Researcher: The binder covers a patch of helices, strands and loops on a DUF218 domain-containing protein from Macrococcus, where hydrophobic side chains lie among charged ones.

The target is: MNIHNITNTIFIEDKLKKSDVLLIPGSSELGLAEKACQLYLQKYANMIVVSGGFNKKLSIEDNEASYLKRYMIKKGIPEHKIIVDTFASNTQENAENSKIICEELDDINSAIIVCKNYHAGRVKKTYEKYFISGCDLMICPVIDSRNVNKKDWWKRTESKKIVLSEFEKLNKYFKTHES

The starting binder, our first reference, is: MSEEEKKKIKKLVKEIAEEIAEEEDEEEAEKKVFKAYEDLKEYFKELGISPNTIGIALKVYVHLKKEERRRR

Computed backbone of the complex, before any changes:
């Protein structure tokens, strides 16, 4: 097992620049919304797109995107600056649906993606493939409630299992990752 | 499906979204979006359009129409 290679493949963290939009792929983790609020208030972007549905139930209160939106409004983000995608159920759909939304917004050429740190590798590759072609994508990783850390993930059984599972998914889904 | 047919479908979705955007209650507007999505998904699926695409288009057009009204 090459710990260094796996770590660099999974735990993508980009230097952030002011961007046209913040993207939050599907999750109910408030930490993602908290980071997005921080970036918005620091003027890293002036629009937020949140993805995440759950079983497309009749009750809108049960979907992840609406849950995170309500949290961000309470933190002072104007409601009209947040667009929600309640229909996506996986990472590819998050990227595809966000593309549809952002193509209706003018001049989206750069995006910051706020995601779980151990998802970063797969999220970046997925959005490079399915989001707006040529858009400059920057990953802003967040440590979630599972507390997986790039500096010691191999030392804990649960963290190791999560990271190796993500590495295996990335290799299966993106066999052309050397290009 | 031709580009002309895609244009007509986009226009129809925009018209539905404009009607929904008149709803000032956010939760009620969300229910109307979901109902419109449910009513249209099988029809557009038969035309080769993903139901998710229709749902997302409705959401974004409702948002944009409300944003347009706010700026006035």
């Amino acid at each position: 097992m090459n710990i260094h290679n796996i770590t660099n493949t999974i735990f993508i963290e980009d230097k952030l620049k002011k961007s046209d939009v913040l993207l939050i792929p599907g999750s109910s983790e408030l930490g993602l919304a908290e980071k997005a609020c921080q970036l918005y208030l620091q003027k890293y972007a002036n629009m937020i797109v949140v993805s995440g549905g759950f079983n497309k139930k009749l009750s809108i209160e049960d979907n992840e995107a609406s849950y995170l939106k309500r949290y961000m409004i309470k933190k002072g983000i104007p409601e009209h600056k947040i667009i929600v995608d309640t229909f996506a159920s996986n990472t590819q759909e998050n990227a595809e649906n966000s593309k549809i939304i952002c193509e209706e917004l003018d001049d989206i050429n750069s995006a910051i993606i706020v995601c779980k740190n151990y998802h970063a590798g797969r999220v970046k590759k997925t959005y490079e493939k399915y989001f707006i072609s040529g858009c400059d994508l920057m990953i802003c990783p967040v440590i979630d409630s599972r507390n997986v850390n790039k500096k010691d993930w191999w030392k804990r059984t649960e963290s190791k299992k999560i990271v190796l599972s993500e590495f295996e998914k990335l290799n299966k889904y993106f066999k052309t990752h050397e290009s | 499906m031709s580009e002309e047919e895609k244009k007509k479908i986009k226009k129809l979705v925009k018209e539905i979204a404009e009607e929904i955007a008149e709803e000032e209650d956010e939760e009620e507007a969300e229910k109307k979006v979901f109902k419109a999505y449910e009513d249209l998904k099988e029809y557009f699926k038969e035309l080769g359009i993903s139901p998710n695409t229709i749902g997302i288009a409705l959401k974004v057009y409702v948002h944009l129409k409300k944003e347009e009204r706010r700026r006035r």

Modeller: The structures and outcomes here all come from prediction, with no binding measured. The binder's third helix supplies most of the starting contacts, with help from the other two.

Researcher: Binder Ile56, in the third helix, rests against target Asp85, Phe87, Asn97, Ile100 and Ile101. Is p.Ile56Met expected to increase affinity?

Modeller: No, a large decrease is expected. The mutant has no reliable docked position. Methionine is also hydrophobic, but its longer, more flexible chain may fit this enclosed spot poorly.

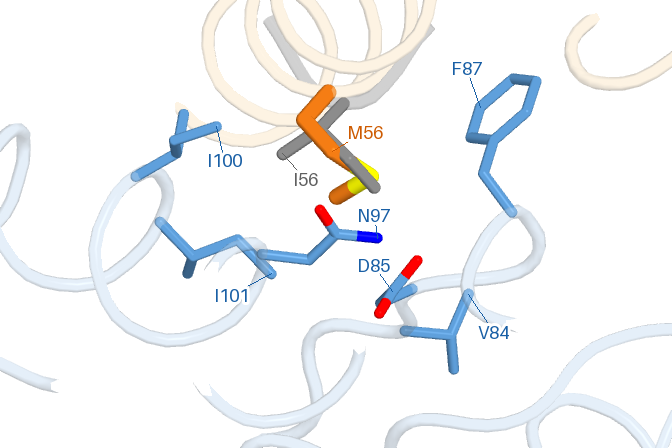
The p.Ile56Met site with target Asp85, Phe87, Asn97, Ile100 and Ile101, showing the old side chain in gray, the new one in orange and target residues in blue. These views use one predicted model apiece and draw its polar contacts as dashes; the description keeps to bonds found in a majority of the models.

Researcher: Lys10, in the binder's first helix, forms a salt bridge with target Glu104. What happens to binding with p.Lys10His?

Modeller: Predicted binding gets much weaker, and the binder's placement becomes uncertain. Histidine is shorter and mostly neutral, though losing the bridge may not be the whole explanation.

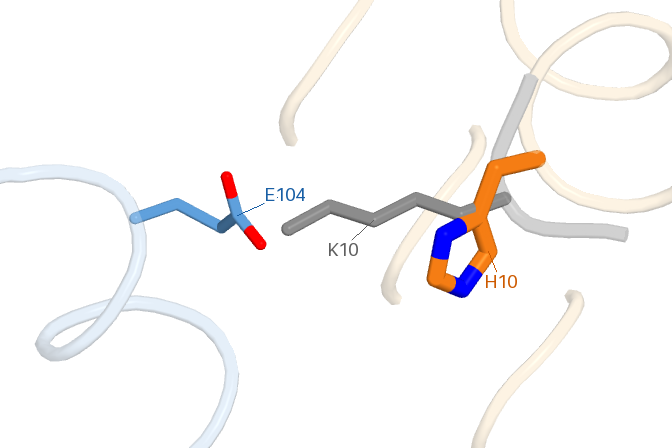
The p.Lys10His site with target Glu104.

Researcher: Binder Phe34, in the second helix, grazes target Lys57. His63, in the third, lies against target His80 and Ile83 and hydrogen-bonds to the His80 backbone. What does p.Phe34Asp+p.His63Asp do to the strength of the complex?

Modeller: It greatly weakens the modelled complex, leaving no dependable arrangement. Swapping two rings for short acids could cost packing and bury charge, but their effects can't be separated.

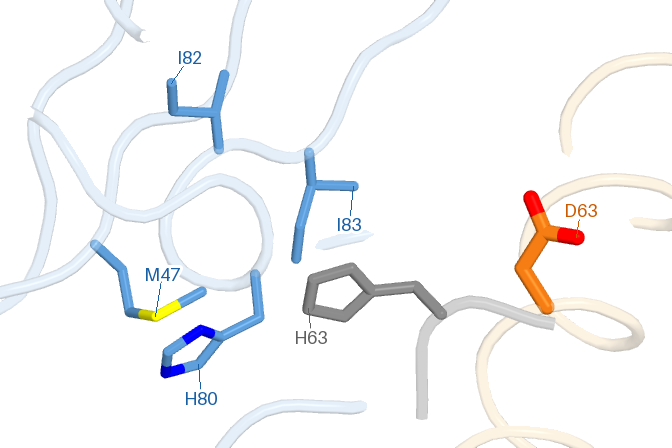
The p.His63Asp site with target Met47, His80, Ile82 and Ile83.

Researcher: Binder Glu26, in the second helix, pairs with target Lys69 but sits near the like charge of Glu79. Is the p.Glu26Ile mutant a better binder than the reference?

Modeller: No, it's predicted to be poorer. Isoleucine rests against target Glu79 and cannot form the salt bridge. Removing the repulsion apparently doesn't make up for putting a hydrophobic group among charges.

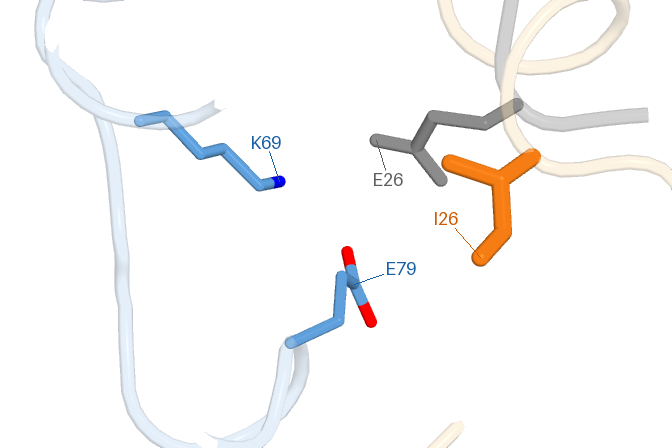
The p.Glu26Ile site with target Lys69 and Glu79.

Researcher: Early in the binder's third helix, Asn52 brushes target Phe87, Glu93 and Asn97. At the far end, binder Arg70 leans on target His80. Would ordering p.Asn52Leu+p.Arg70Asn give me a better binder?

Modeller: No, a much worse one is expected, with no well-defined complex. Leucine may suit those partly polar surroundings badly, or asparagine may fall short of target His80.

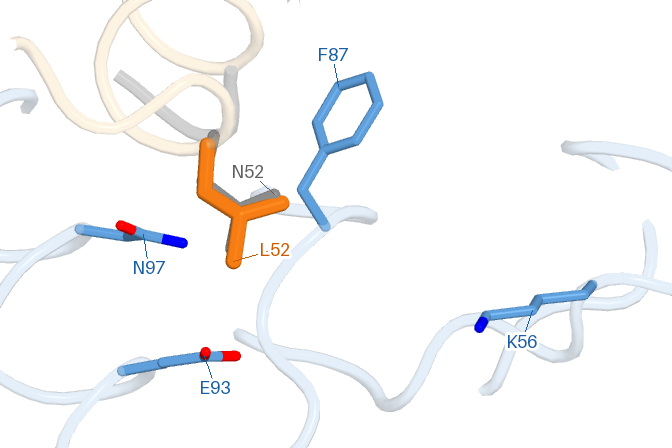
The p.Asn52Leu site with target Lys56, Phe87, Glu93 and Asn97.

Researcher: Binder Leu64, also in the third helix, just reaches target Glu104 and Leu105. Is p.Leu64Ile+p.Arg70Asn, again altering the neighbour of target His80, expected to raise affinity?

Modeller: No, a steep drop is expected, and docking is again uncertain. The shared Arg70 replacement is a suspect, but it never appears alone, and isoleucine's branching could also strain the helix.

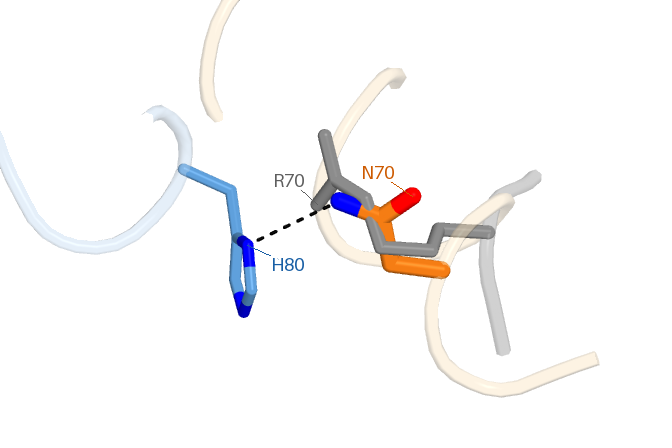
The p.Arg70Asn site with target His80.

Researcher: Binder Phe34 skims target Lys57, and Tyr61, in the third helix, lies against target Glu104. What happens with p.Phe34Tyr+p.Tyr61Asn?

Modeller: Predicted binding is roughly unchanged, so the reference stays. Tyr34 hydrogen-bonds to target Thr86 and packs against Phe87. Asn61 hardly reaches target Glu104, and binder Lys10 loses its bridge to that residue. Gains and losses may cancel, and the bridge looks dispensable here.

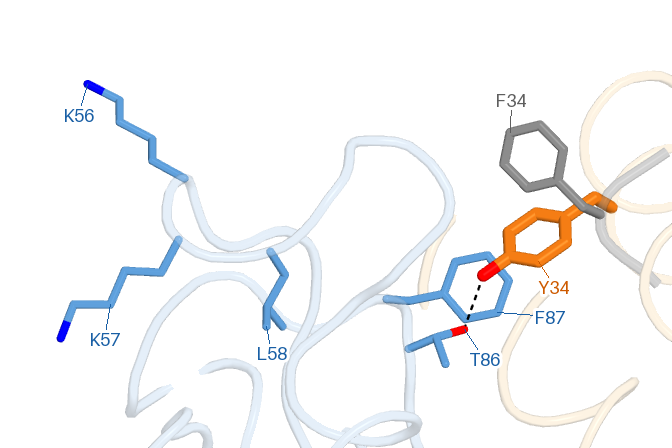
The p.Phe34Tyr site with target Lys56, Lys57, Leu58, Thr86 and Phe87.

Researcher: Tyr37, in the binder's second helix, sits against target Phe87, and binder Arg70 against target His80. What does p.Tyr37Trp+p.Arg70Tyr do to the complex?

Modeller: It weakens it in the prediction, and no trustworthy placement emerges. Tryptophan might crowd target Phe87, or tyrosine might be a poor substitute for the flexible, charged arginine.

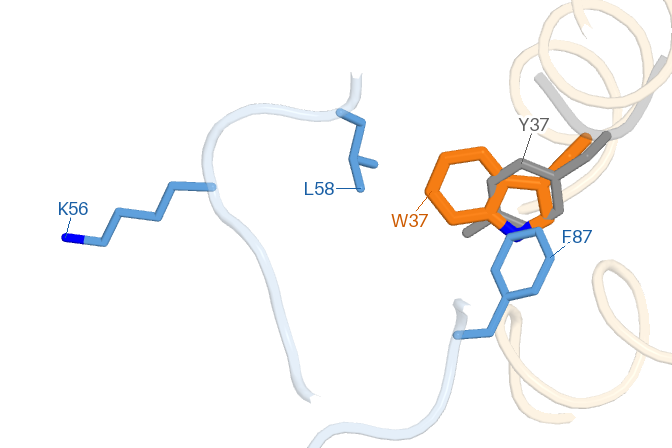
The p.Tyr37Trp site with target Lys56, Leu58 and Phe87.

Researcher: Binder Glu30, in the second helix, has no consistent partner. Val60, in the third, nestles against target Ile101 and Glu104. Is the p.Glu30Asp+p.Val60Lys mutant a better binder?

Modeller: No, it's predicted to be far poorer, with no settled position. A long, charged lysine beside target Ile101 is a plausible cause, though the shortened acid may contribute.

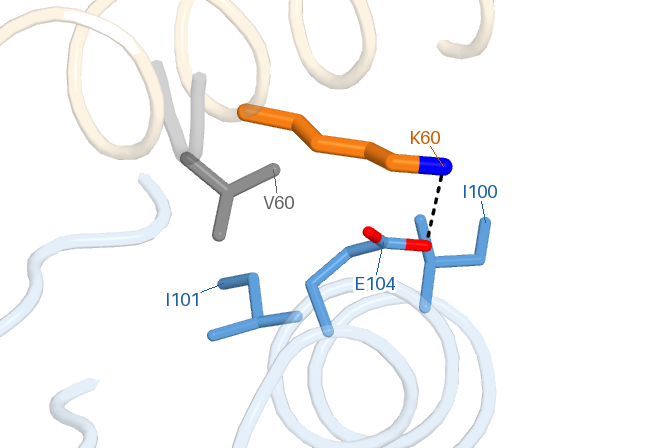
The p.Val60Lys site with target Ile100, Ile101 and Glu104.

Researcher: Binder Lys31, in the second helix, makes no lasting target contact. Would p.Lys31Leu+p.Val60Ala, which also trims the side chain against target Ile101 and Glu104, be a better order?

Modeller: No, a much worse binder is expected, again without a reliable complex. Alanine may leave a gap. Both Val60 mutants fit a need for a medium-sized hydrophobic group, although each carries another replacement.

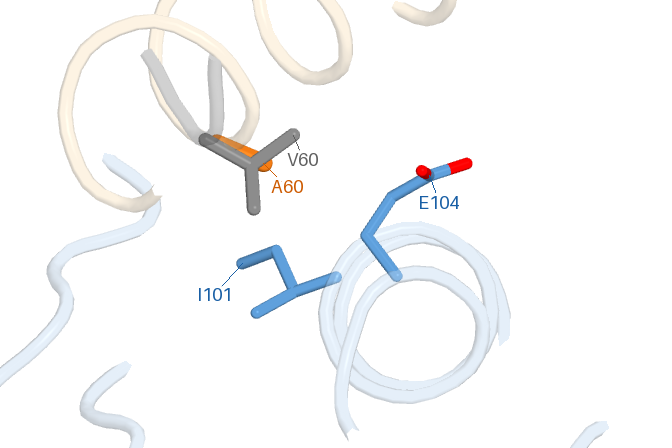
The p.Val60Ala site with target Ile101 and Glu104.

Researcher: Binder Glu26 lies between target Lys69 and Glu79, and binder Tyr61 against target Glu104. Is p.Glu26Arg+p.Tyr61His expected to increase affinity?

Modeller: No, a decrease is expected. Arg26 forms a salt bridge with target Glu79 in place of the one to Lys69, and His61 still meets target Glu104. Binder Asn52 gains a hydrogen bond to target Asn97, while binder Lys59 leaves target Thr86. These exchanges don't clearly explain the decline.

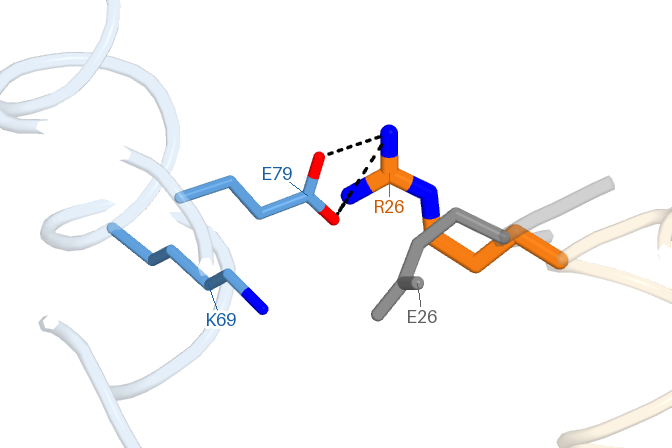
The p.Glu26Arg site with target Lys69 and Glu79.

Researcher: Binder Glu30 has no steady partner on the target. What happens if we go with p.Glu30Met alone?

Modeller: Modelled binding gets much weaker, and the docking is unresolved. The starting contacts don't explain this. A residue without an obvious partner isn't necessarily free to change.

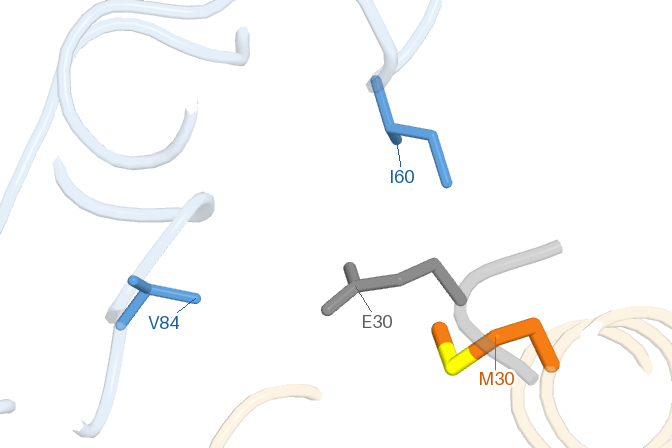
The p.Glu30Met site with target Ile60 and Val84.

Researcher: Gly55, in the binder's third helix, lightly touches target Phe87, while binder His63 meets target His80 and Ile83. What does p.Gly55Trp+p.His63Thr do to the complex?

Modeller: It sharply weakens the predicted complex, with no convincing placement. Tryptophan may not fit where glycine sat, and threonine may lose histidine's packing. Either could be responsible.

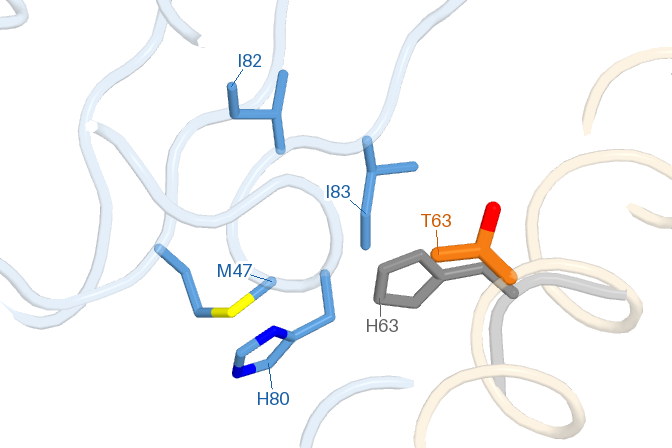
The p.His63Thr site, laid onto the reference pose, with target Met47, His80, Ile82 and Ile83.

Researcher: Back to binder Ile56, among target Asp85, Phe87, Asn97, Ile100 and Ile101. Is the p.Ile56Pro mutant a better binder than the reference?

Modeller: Yes, it's predicted to be far better and becomes the reference. Pro56 keeps target Asn97, Ile100 and Ile101 but no longer packs against Asp85 or Phe87. Binder Val33 now meets that Phe87, while binder Lys59 leaves target Thr86 and binder His63 loses its backbone hydrogen bond. Proline often disrupts helices, but here its compact, rigid ring may let the binder seat better, which would also fit methionine's result.

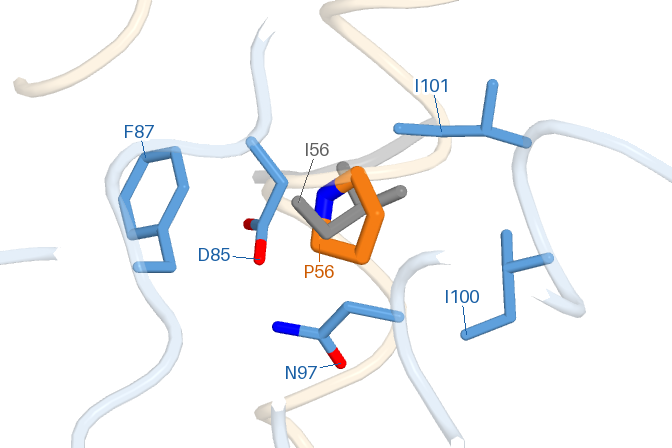
The p.Ile56Pro site with target Asp85, Phe87, Asn97, Ile100 and Ile101.

Researcher: In this reference, binder Phe34 grazes target Phe87, and binder Asn52 brushes target Glu93 and Asn97. Would ordering p.Phe34Arg+p.Asn52Ser give me a better binder?

Modeller: Yes, a better one is expected, and both replacements carry forward. Arg34 hydrogen-bonds to the backbone of target Thr86 and lies along Phe87, while Ser52 only skims target Asn97. Binder Lys59 regains target Thr86, although binder Glu27 approaches the like charge of target Glu61. Arginine's long stem and hydrogen-bonding tip seem suited to this loop, but serine may share the credit.

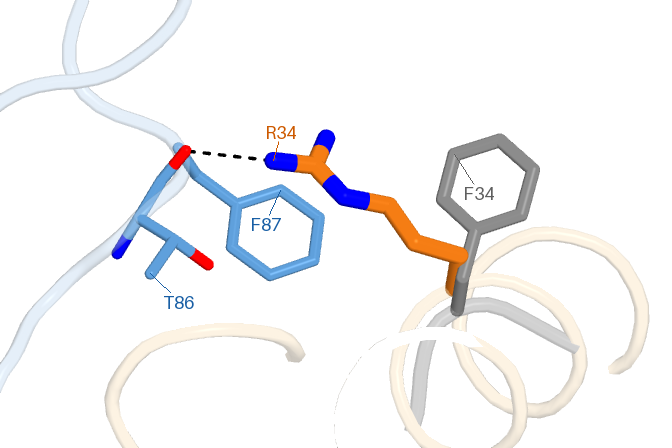
The p.Phe34Arg site with target Thr86 and Phe87.

Researcher: Lys59, in the binder's third helix, now rests on target Val84 and Thr86. Is p.Lys59Thr expected to increase affinity?

Modeller: No, a decrease is expected. Thr59 only grazes target Ile83, Val84 and Phe87. Binder Glu30 gives up the hydrogen bond and packing it now has with target Thr86, and pairs with target Lys69. Binder Glu26 meets target Glu79, and binder Arg34 gains a hydrogen bond to target Thr86. Those gains apparently don't compensate for losing lysine's reach and the Glu30 contacts.

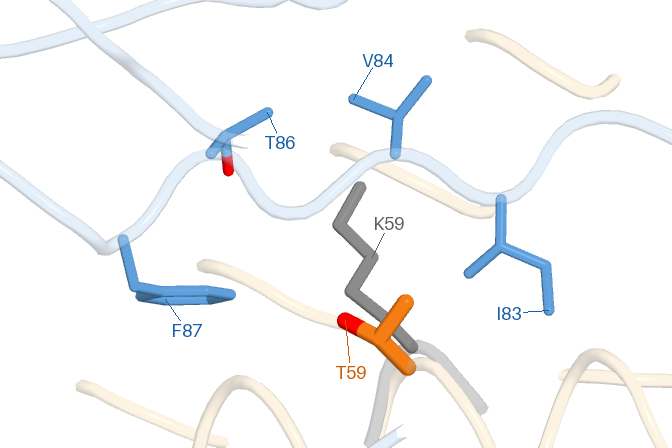
The p.Lys59Thr site with target Ile83, Val84, Thr86 and Phe87.

Researcher: Binder Glu24 sits in a loop with no regular partner, and binder Glu26 now just brushes target Ser66, Lys69 and Arg70. What happens with p.Glu24Pro+p.Glu26Asp?

Modeller: Predicted binding gets weaker. Pro24 finds no steady partner either, and Asp26 sits near target Glu79. Binder Arg34 gains a hydrogen bond to target Thr86, but binder Lys59 loses its packing there. Repulsion between the acids or a stiffened loop could be responsible.

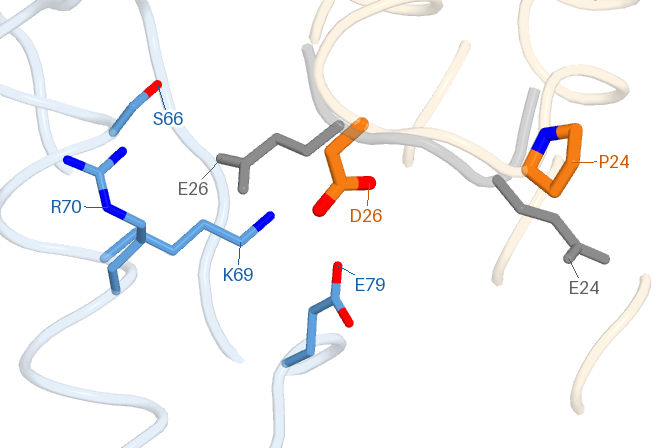
The p.Glu24Pro+p.Glu26Asp sites with target Ser66, Lys69, Arg70 and Glu79.

Researcher: Binder Lys59 lies on target Val84 and Thr86, and binder His63 now packs just against target Ile83. What does p.Lys59Thr+p.His63Tyr do to the complex?

Modeller: It weakens the modelled complex. Tyr63 hydrogen-bonds to the target's His80 backbone and packs against His80, Ile83 and Leu105. Binder Arg34, Pro56 and Leu64 add contacts with target Thr86, Phe87 and Glu104 respectively, and binder Glu27 moves away from target Glu61. Yet Thr59 again makes only glancing contact, and binder Glu30 again loses target Thr86. Tyrosine seemingly cannot offset the cost of threonine.

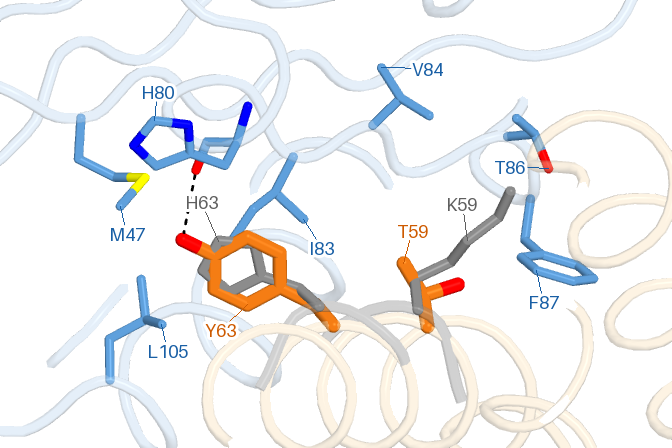
The p.Lys59Thr+p.His63Tyr sites with target Met47, His80, Ile83, Val84, Thr86, Phe87 and Leu105.

Researcher: Which design comes out best overall?

Modeller: The one carrying p.Phe34Arg+p.Asn52Ser+p.Ile56Pro. It is predicted to bind far better than the start, with a confidently modelled interface.

Its sequence is: MSEEEKKKIKKLVKEIAEEIAEEEDEEEAEKKVRKAYEDLKEYFKELGISPSTIGPALKVYVHLKKEERRRR

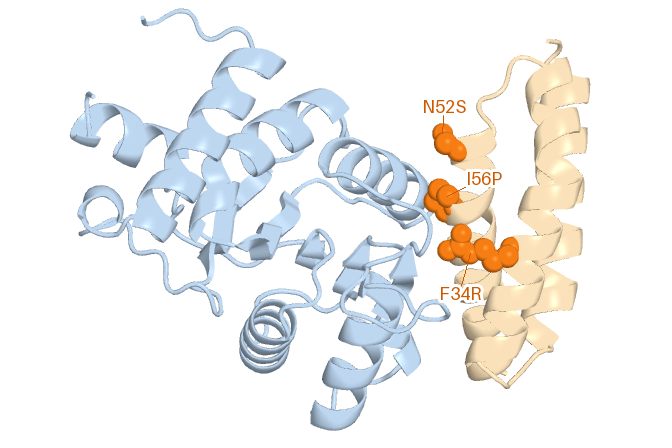
The whole final complex, with the target in pale blue, the binder in pale orange and the side chains that differ from the start as orange spheres.

Researcher: What does this target want from a binder?

Modeller: The predictions favor compact side chains over target Ile100 and Ile101, supplied by binder Thr53, Val60 and, most clearly, Pro56. At target Thr86 and Phe87, they favor hydrogen bonding combined with packing: binder Glu30 and Arg34 bond to Thr86, the long Lys59 rests against it, and Val33, Arg34 and Tyr37 cover Phe87. Around the edge, binder Tyr61 hydrogen-bonds to target Glu104, binder His63 covers target Ile83, and the long, polar binder Glu67 and Arg70 meet target His80.

On the binder, the predictions argue against methionine at 56 or 30, histidine at 10, threonine at 59 and isoleucine at 26. From paired replacements, they more tentatively discourage lysine or alanine at 60, bulk at 55, short side chains at 63 and replacing Arg70. An added contact alone is no assurance of better predicted binding.